Designing a minibinder against PAI 1

A proline in a loop, flanked by a serine and a glutamate, marks this site on the protease synthase and sporulation negative regulatory protein PAI 1 from Vibrionaceae. The binder was a helical miniprotein of 63 residues. Nothing was assayed: all structures and effects on binding were a model's predictions.

Target sequence: MVNIRLAKSSDLPVLEQMMYELHNEHHVACPQHFKSAEAVMEEKRIADYLESPEGLVFVALCDHCCIGFVSGHFADLVSSVSKTVLMGSIDEFYVLSSYRGQGVGSQLFQRIEKEFEDYGVQQVFVEVWDFNQSAVKLYQKLGFSHHIHCLRKGIR

Starting binder: DDDEEEEIEREWEKLLERAESDPEALELLLRLISAYRRKHGALPRRFREMYRIAVRLLRRLRR

Backbone model:
């Protein structure tokens, strides 16, 4: 049975471990683009999300063990060409590999979405790296549609 | 439990009433809410509206 709750300060060691694993997966998937997990961890701290009033972190627990998390935040979507919108942003999203494909990710997303809804957010955004097509498919099943495409072209 | 939450609610409401005109009161309220979440792993329903209002005020100040 999976239980979802807001993260506590006592969860920090396991959250830091999962942040490391998440960024290591990105680095392994595309080492020419992503920094090593060690380098990312020097600059990006999950503890800052716990301390920030605009930050949200939820943990998924199975038998009292943390098996996944989602982090996000409230923000204004500000653009020189569009209306300002209060939004929720999904920032980090990770489930231990042995627990994937069992609905844990959907439960984590539903929990943070409920928090966004309770706050009055009407739009939720997530950025997904192109190599991660399984995440794209998951978010589409969860009701996301494409909003903006960021395209790149090598010069050399 | 409910008594403690009621005392907290009264104290936070005083801070919220000041928060629109006093950025230090807003900052303190937001820190207290964040500390509560980090300690308990939850934010009770009675505090949610205060949190919503406080975050919206913070965002106005940052614009």
């Amino acid at each position: 049975m999976v239980n979802i709750r807001l993260a506590k300060s006592s969860d920090l060691p396991v959250l830091e471990q999962m942040m490391y694993e998440l960024h290591n997966e990105h680095h392994v998937a595309c080492p020419q683009h992503f920094k090593s997990a060690e380098a990312v961890m020097e600059e990006k701290r999950i503890a800052d999300y716990l301390e920030s009033p605009e930050g949200l972190v939820f943990v998924a627990l199975c038998d009292h063990c943390c098996i996944g998390f989602v982090s996000g935040h409230f923000a204004d979507l500000v653009s020189s060409v569009s209306k300002t919108v209060l939004m929720g942003s999904i920032d980090e999203f990770y489930v231990l590999s042995s627990y994937r494909g069992q609905g844990v990710g959907s439960q984590l997303f539903q929990r943070i979405e409920k928090e966004f809804e309770d706050y009055g957010v009407q739009q939720v955004f997530v950025e997904v790296w192109d190599f991660n097509q399984s995440a794209v498919k998951l978010y589409q099943k969860l009701g996301f549609s494409h909003h903006i495409h960021c395209l790149r072209k090598g010069i050399r | 439990d409910d008594d403690e939450e009621e005392e907290i609610e009264r104290e936070w409401e005083k801070l919220l009433e000041r928060a629109e005109s006093d950025p230090e009161a807003l900052e303190l309220l937001l820190r207290l809410i964040s500390a509560y979440r980090r300690k308990h792993g939850a934010l009770p329903r009675r505090f949610r509206e205060m949190y919503r209002i406080a975050v919206r005020l913070l965002r106005r100040l940052r614009r």

At the outset, the binder's second helix and the following loop lay against target Leu6, Ser9 and the stretch from Leu50 to Gly55. Its third helix met target Pro53, Glu54, Asp76, Asp118 and Tyr119. Each step mutated the incumbent, meaning the best design so far, and was judged against it. Mutations always refer to the binder.

Step 1. R38G removed a side chain in the second helix. Arg38 had rested against target Leu50 and Glu51, and its backbone hydrogen-bonded to that of target Ser9. Against the incumbent, R38G likely lost on binding by a wide margin. The variant could not be placed reliably on the target. Glycine offers no side chain for packing and tends to loosen helices, and either may have mattered.

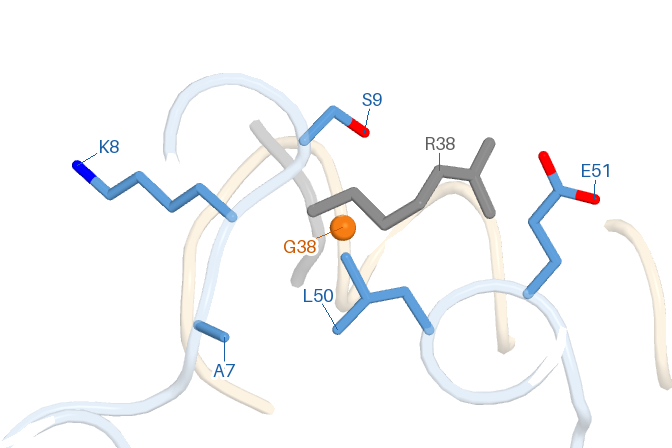
R38G beside target Ser9, Leu50 and Glu51, with the old side chain in gray, the new one in orange and target residues in blue. The close-ups each come from a single predicted structure, whose polar contacts are dashed; the text goes by what most predictions agree on, which may be fewer bonds.

Step 2. S34N lengthened a second-helix residue that had only grazed the target from Leu50 to Pro53. Under S34N, the predicted affinity hardly moved. Asn34 hydrogen-bonded to the backbone of target Glu51, but binder Arg37 lost its bond to target Ser52, and binder Arg59 its packing against target Asp76. Gain and losses may have cancelled, and the serine stayed.

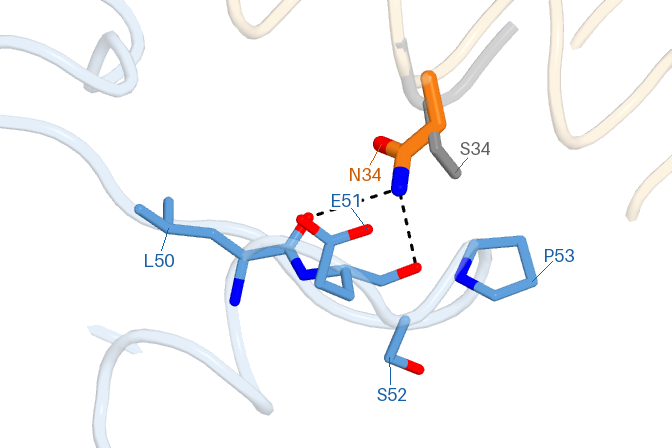
S34N with target Leu50, Glu51, Ser52 and Pro53.

Step 3. L58M replaced a third-helix leucine that had leaned on target Glu54. Under L58M, predicted affinity for the target went down. No dependable bound arrangement emerged, so contacts could not explain why this conservative exchange cost binding.

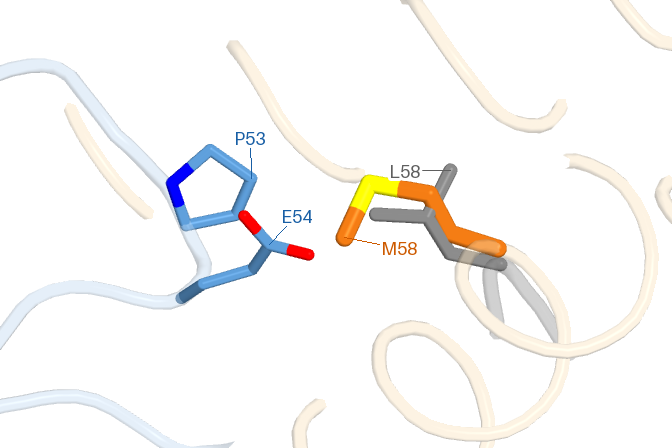
L58M near target Pro53 and Glu54.

Step 4. R38G/Y51F/V55L altered both interface helices. Arg38 had touched target Ser9, Leu50 and Glu51. Binder Tyr51 had hydrogen-bonded to the backbone of target Pro53 and lain against Phe74 and Tyr119, while Val55 had just brushed Pro53. Adding these mutations was expected to make binding no different, and the incumbent stayed. Gly38 kept the backbone bond to Ser9, and Phe51 and Leu55 both nestled against Pro53 and Tyr119. Since R38G alone had been costly, the other changes presumably compensated, though their shares could not be separated.

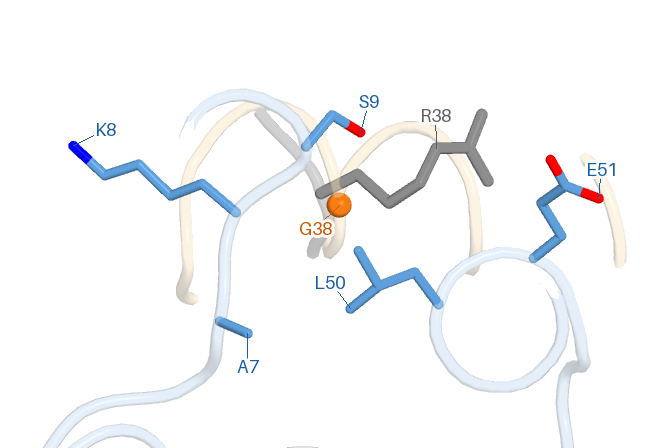
R38G, from the combined variant, with target Ser9, Leu50 and Glu51.

Step 5. R38F/L58I/R59K replaced Arg38, which lay against target Leu50 and Glu51, Leu58, which touched target Glu54, and Arg59, which formed salt bridges with target Glu54 and Asp76. Given these mutations, predicted binding dropped sharply. The model found no trustworthy complex, and no single mutation could be blamed.

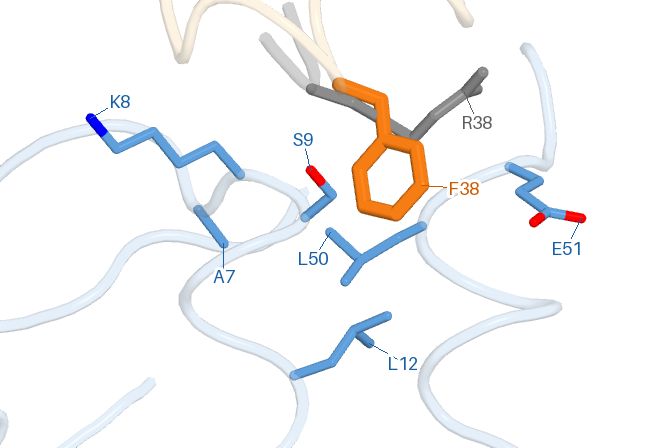
R38F with target Ser9, Leu12, Leu50 and Glu51.

Step 6. R37K exchanged one positive side chain for another in the second helix. Arg37 had lain against target Leu6 and hydrogen-bonded to the backbone of target Ser52 and Gly55. R37K left the binder's predicted hold far looser, with no credible placement on the target. Charge alone was evidently insufficient. Arginine's broad guanidinium group can span separate backbone carbonyls, which lysine's compact amine probably could not do here.

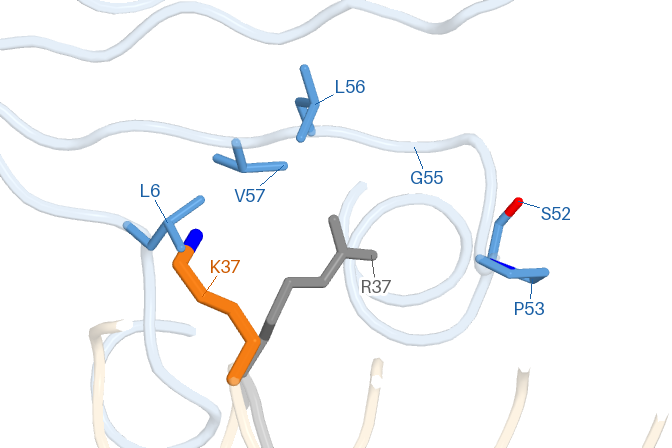
R37K, overlaid on the earlier design's pose, with target Leu6, Ser52 and Gly55.

Step 7. Y51K removed the third-helix ring that had touched target Phe74 and Tyr119 and hydrogen-bonded to the backbone of Pro53. Against the incumbent, Y51K likely tied on binding, and it was not kept. Lys51 preserved the Pro53 bond, lay along Pro53 and Tyr119, and hydrogen-bonded to Tyr119. Elsewhere, gains at the backbone of target Leu50 and Glu51 accompanied losses at Glu54. The aromatic ring appeared dispensable.

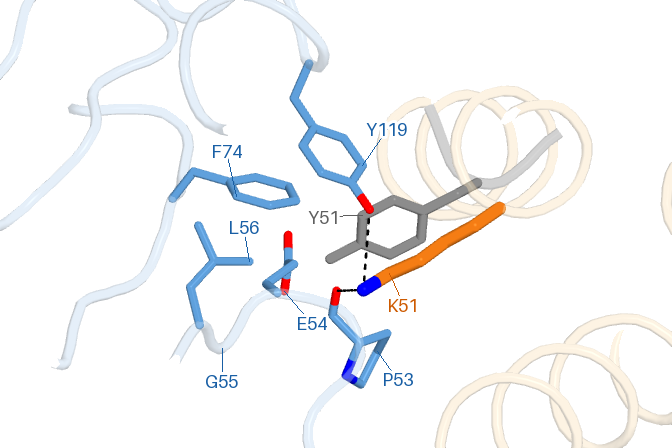
Y51K among target Pro53, Phe74 and Tyr119.

Step 8. V55L enlarged a third-helix side chain that had scarcely reached target Pro53. Under V55L, the modelled affinity moved upward, and this variant became the incumbent. Leu55 reached target Phe74. Binder Arg59 gained contact with target Leu86 while giving up Ala75 and its salt bridge to Glu54. Leucine extends farther than valine and suits helices better, so improved nonpolar packing plausibly outweighed the lost ion pair.

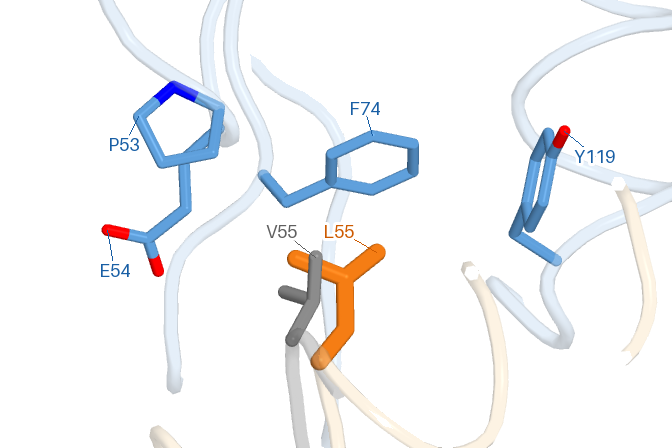
V55L with target Pro53, Glu54, Phe74 and Tyr119.

Step 9. R38G was now made with Leu55 in place, again removing the side chain that rested on target Leu50 and Glu51. Under R38G, computed affinity went down. Gly38 still bonded to the backbone of target Ser9, but the side-chain packing vanished, as did the backbone bond between binder Gly41 and target Leu6. Arg38 may therefore have helped to position the following loop.

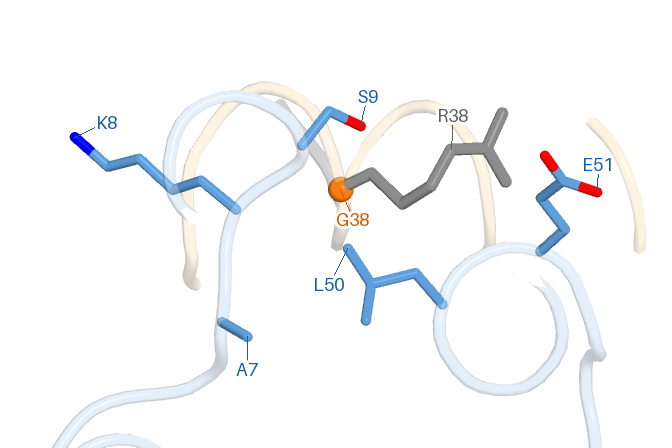
R38G with target Ala7, Lys8, Ser9, Leu50 and Glu51.

Step 10. R38Y put an aromatic ring where the arginine had met target Leu50 and Glu51. Adding R38Y was expected to make binding much weaker. Tyr38 kept those neighbours and the Ser9 backbone bond, and also pressed against target Ser9 and Leu12. Yet binder Gly41 again lost its bond to target Leu6. Broader contact was no substitute for arginine, whose flexibility and positive charge near Glu51 probably fitted better.

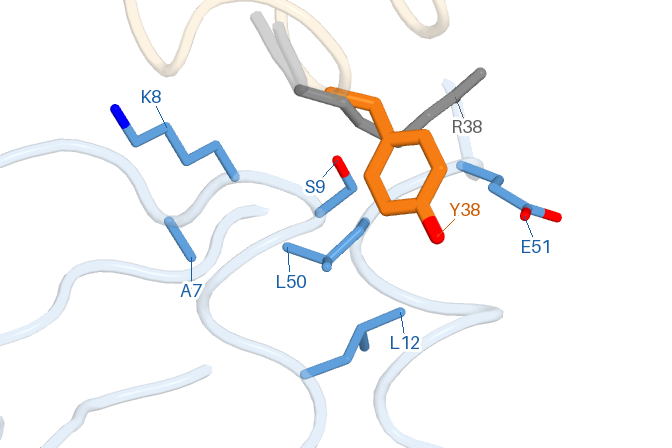
R38Y with target Ser9, Leu12, Leu50 and Glu51.

Step 11. G41N added a side chain in the binder's loop, where Gly41 had made a backbone hydrogen bond with target Leu6. Given G41N, predicted binding fell steeply. The binding geometry became uncertain. Glycine permits tight turns and close backbone approach, and asparagine may have hindered either.

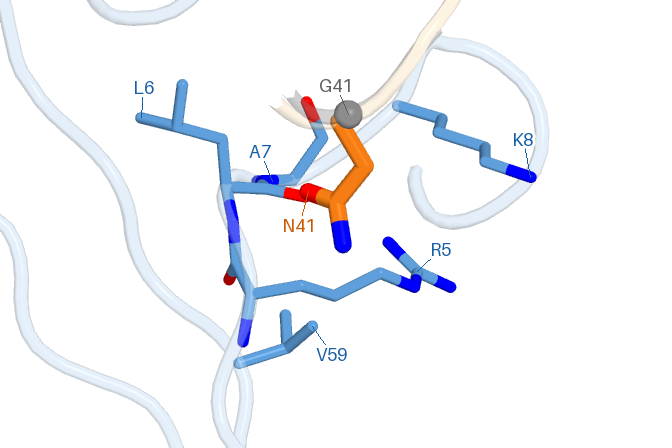
G41N, overlaid on the earlier design's pose, near target Arg5, Leu6 and Ala7.

Step 12. L58R introduced a positive charge where the leucine had leaned on target Glu54. L58R left the predicted hold about as it was, and the incumbent remained. Arg58 formed a salt bridge with Glu54 and binder Leu55 gained contact with target Pro53, but binder Arg62 lost its own bridge to Glu54. The glutamate seemed merely to have changed partners.

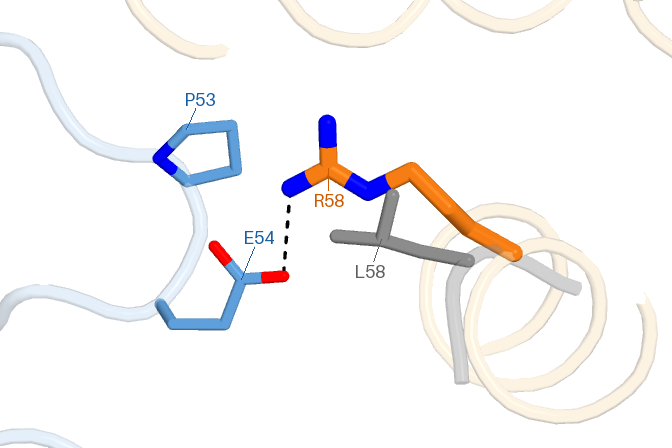
L58R beside target Pro53 and Glu54.

Step 13. S34V replaced a serine that, in this incumbent, hydrogen-bonded to the backbone of target Glu51. Against the incumbent, S34V likely won on binding, and it was carried forward. Val34 fitted against target Glu51 and Pro53, and binder Leu55 also came against Pro53. Since polar asparagine had brought no gain, covering the proline ring with a nonpolar group was probably worth more than a hydrogen bond here.

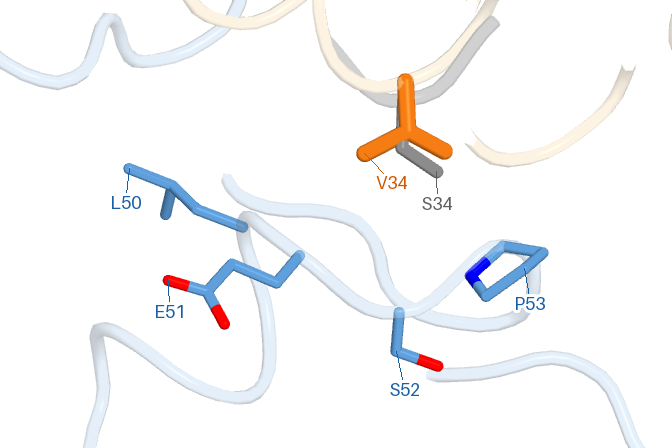
S34V with target Leu50, Glu51, Ser52 and Pro53.

Step 14. L58R was repeated with Val34 present, where Leu58 made only glancing contact with target Glu54. Under L58R, the computed affinity did not move appreciably, so leucine stayed. Arg58 touched target Pro53 and paired with Glu54, and binder Arg62 again lost its salt bridge. The same exchange of partners probably explained the tie.

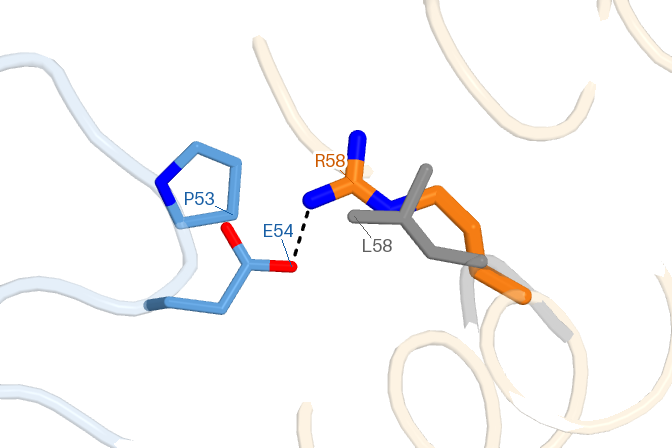
L58R in the Val34 design, with target Pro53 and Glu54.

Step 15. R37Y replaced the arginine that touched target Leu6 and bonded to the backbone of target Ser52 and Gly55. Under R37Y, predicted affinity went down a long way. The model could not settle on a complex. With lysine also disfavored, this suggested a need for arginine's particular reach and arrangement of hydrogen-bond donors.

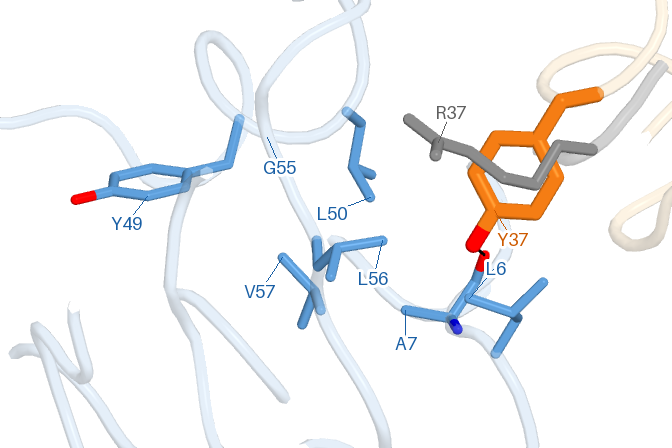
R37Y near target Leu6, Tyr49, Leu50 and Gly55.

Step 16. R48A/Y51K/L58R reworked the third helix. Arg48 had formed salt bridges with target Glu115 and Asp118, while sitting near the similarly charged target Arg111. Binder Tyr51 had bonded to the backbone of target Pro53 and touched Tyr119, and Leu58 had grazed target Glu54. Adding these mutations was expected to make binding tighter, and the variant became the incumbent. Ala48 made no lasting contact, Lys51 kept the Pro53 bond, and Arg58 took over the Glu54 bridge from binder Arg62. Binder Arg37 gained a bond to the backbone of target Leu50, and Leu55 gained contact with target Glu54 and Tyr119, though binder Arg52 lost a bond to Asp118. Relief of repulsion from Arg111 may have helped, but R48A was never tried alone, so the credit belonged to the combination.

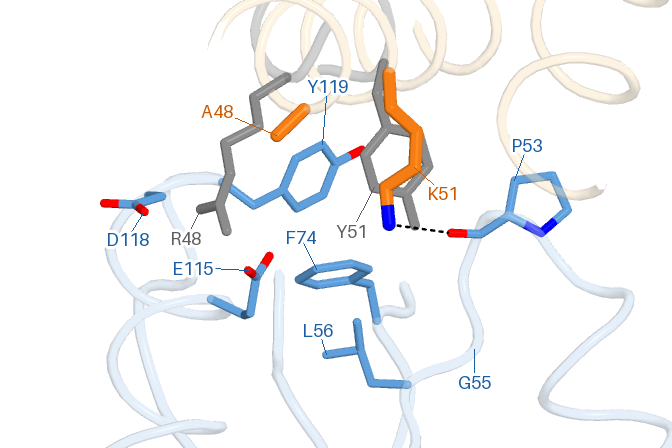
Y51K and R48A with target Pro53, Glu115, Asp118 and Tyr119.

Step 17. A42R/R56H/R58E changed the loop and third helix. Ala42 had lightly touched target Leu6, Arg56 had lain against target Tyr119 and bonded to the backbone of Asp118 and Tyr119, and Arg58 had paired with target Glu54. Given these mutations, predicted binding dropped heavily, and they were discarded. Arg42 still only skimmed Leu6, His56 kept Tyr119 but lost the Asp118 bond, and Glu58 placed a negative charge beside Glu54. Repulsion was a plausible contributor, although no mutation was isolated.

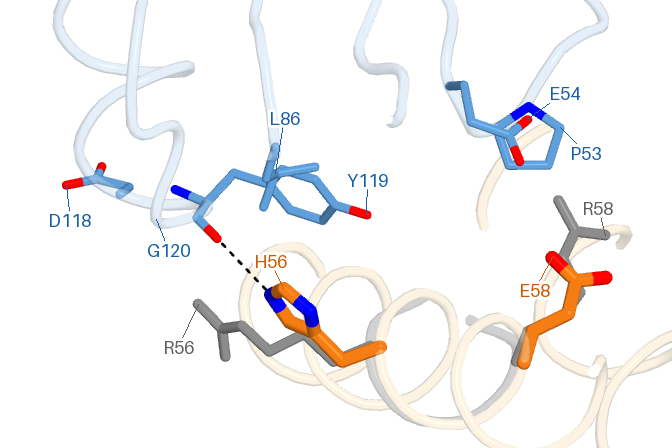
R56H and R58E with target Glu54, Asp118 and Tyr119.

The best design came from step 16 and carried S34V/R48A/Y51K/V55L/L58R. It was predicted to bind far better than the starting design, with a confidently modelled interface.

Final binder: DDDEEEEIEREWEKLLERAESDPEALELLLRLIVAYRRKHGALPRRFAEMKRIALRLRRRLRR

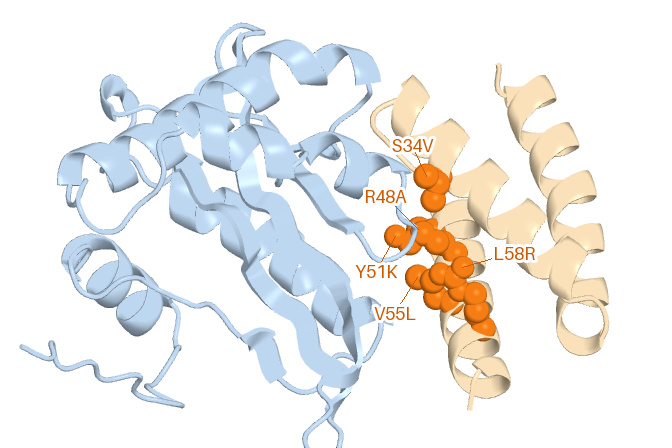
The final complex, with the target in pale blue, the binder in pale orange and side chains that differ from the start as orange spheres.

The predictions favored a binder that surrounded target Pro53 with nonpolar side chains: valine at 34 and leucine at 55, alongside the untested Leu30. They also favored arginine at 37 to engage the target backbone at Leu50, Ser52 and Gly55, arginine at 38 against target Leu50, and glycine at 41 for backbone pairing with target Leu6. Binder position 51 accepted tyrosine or lysine, both able to bond to the Pro53 backbone, and position 48 could give up its salt bridges within the favored combination.

On the target's acidic side, the best design used Arg58 against Glu54, Arg59 against Asp76, and Arg52 and Arg56 against Asp118 and Tyr119, though adding Arg58 alone brought no predicted gain. The predictions argued against lysine or tyrosine at 37, glycine or an aromatic ring at 38, asparagine at 41, methionine at 58 and, less certainly, a negative charge facing target Glu54.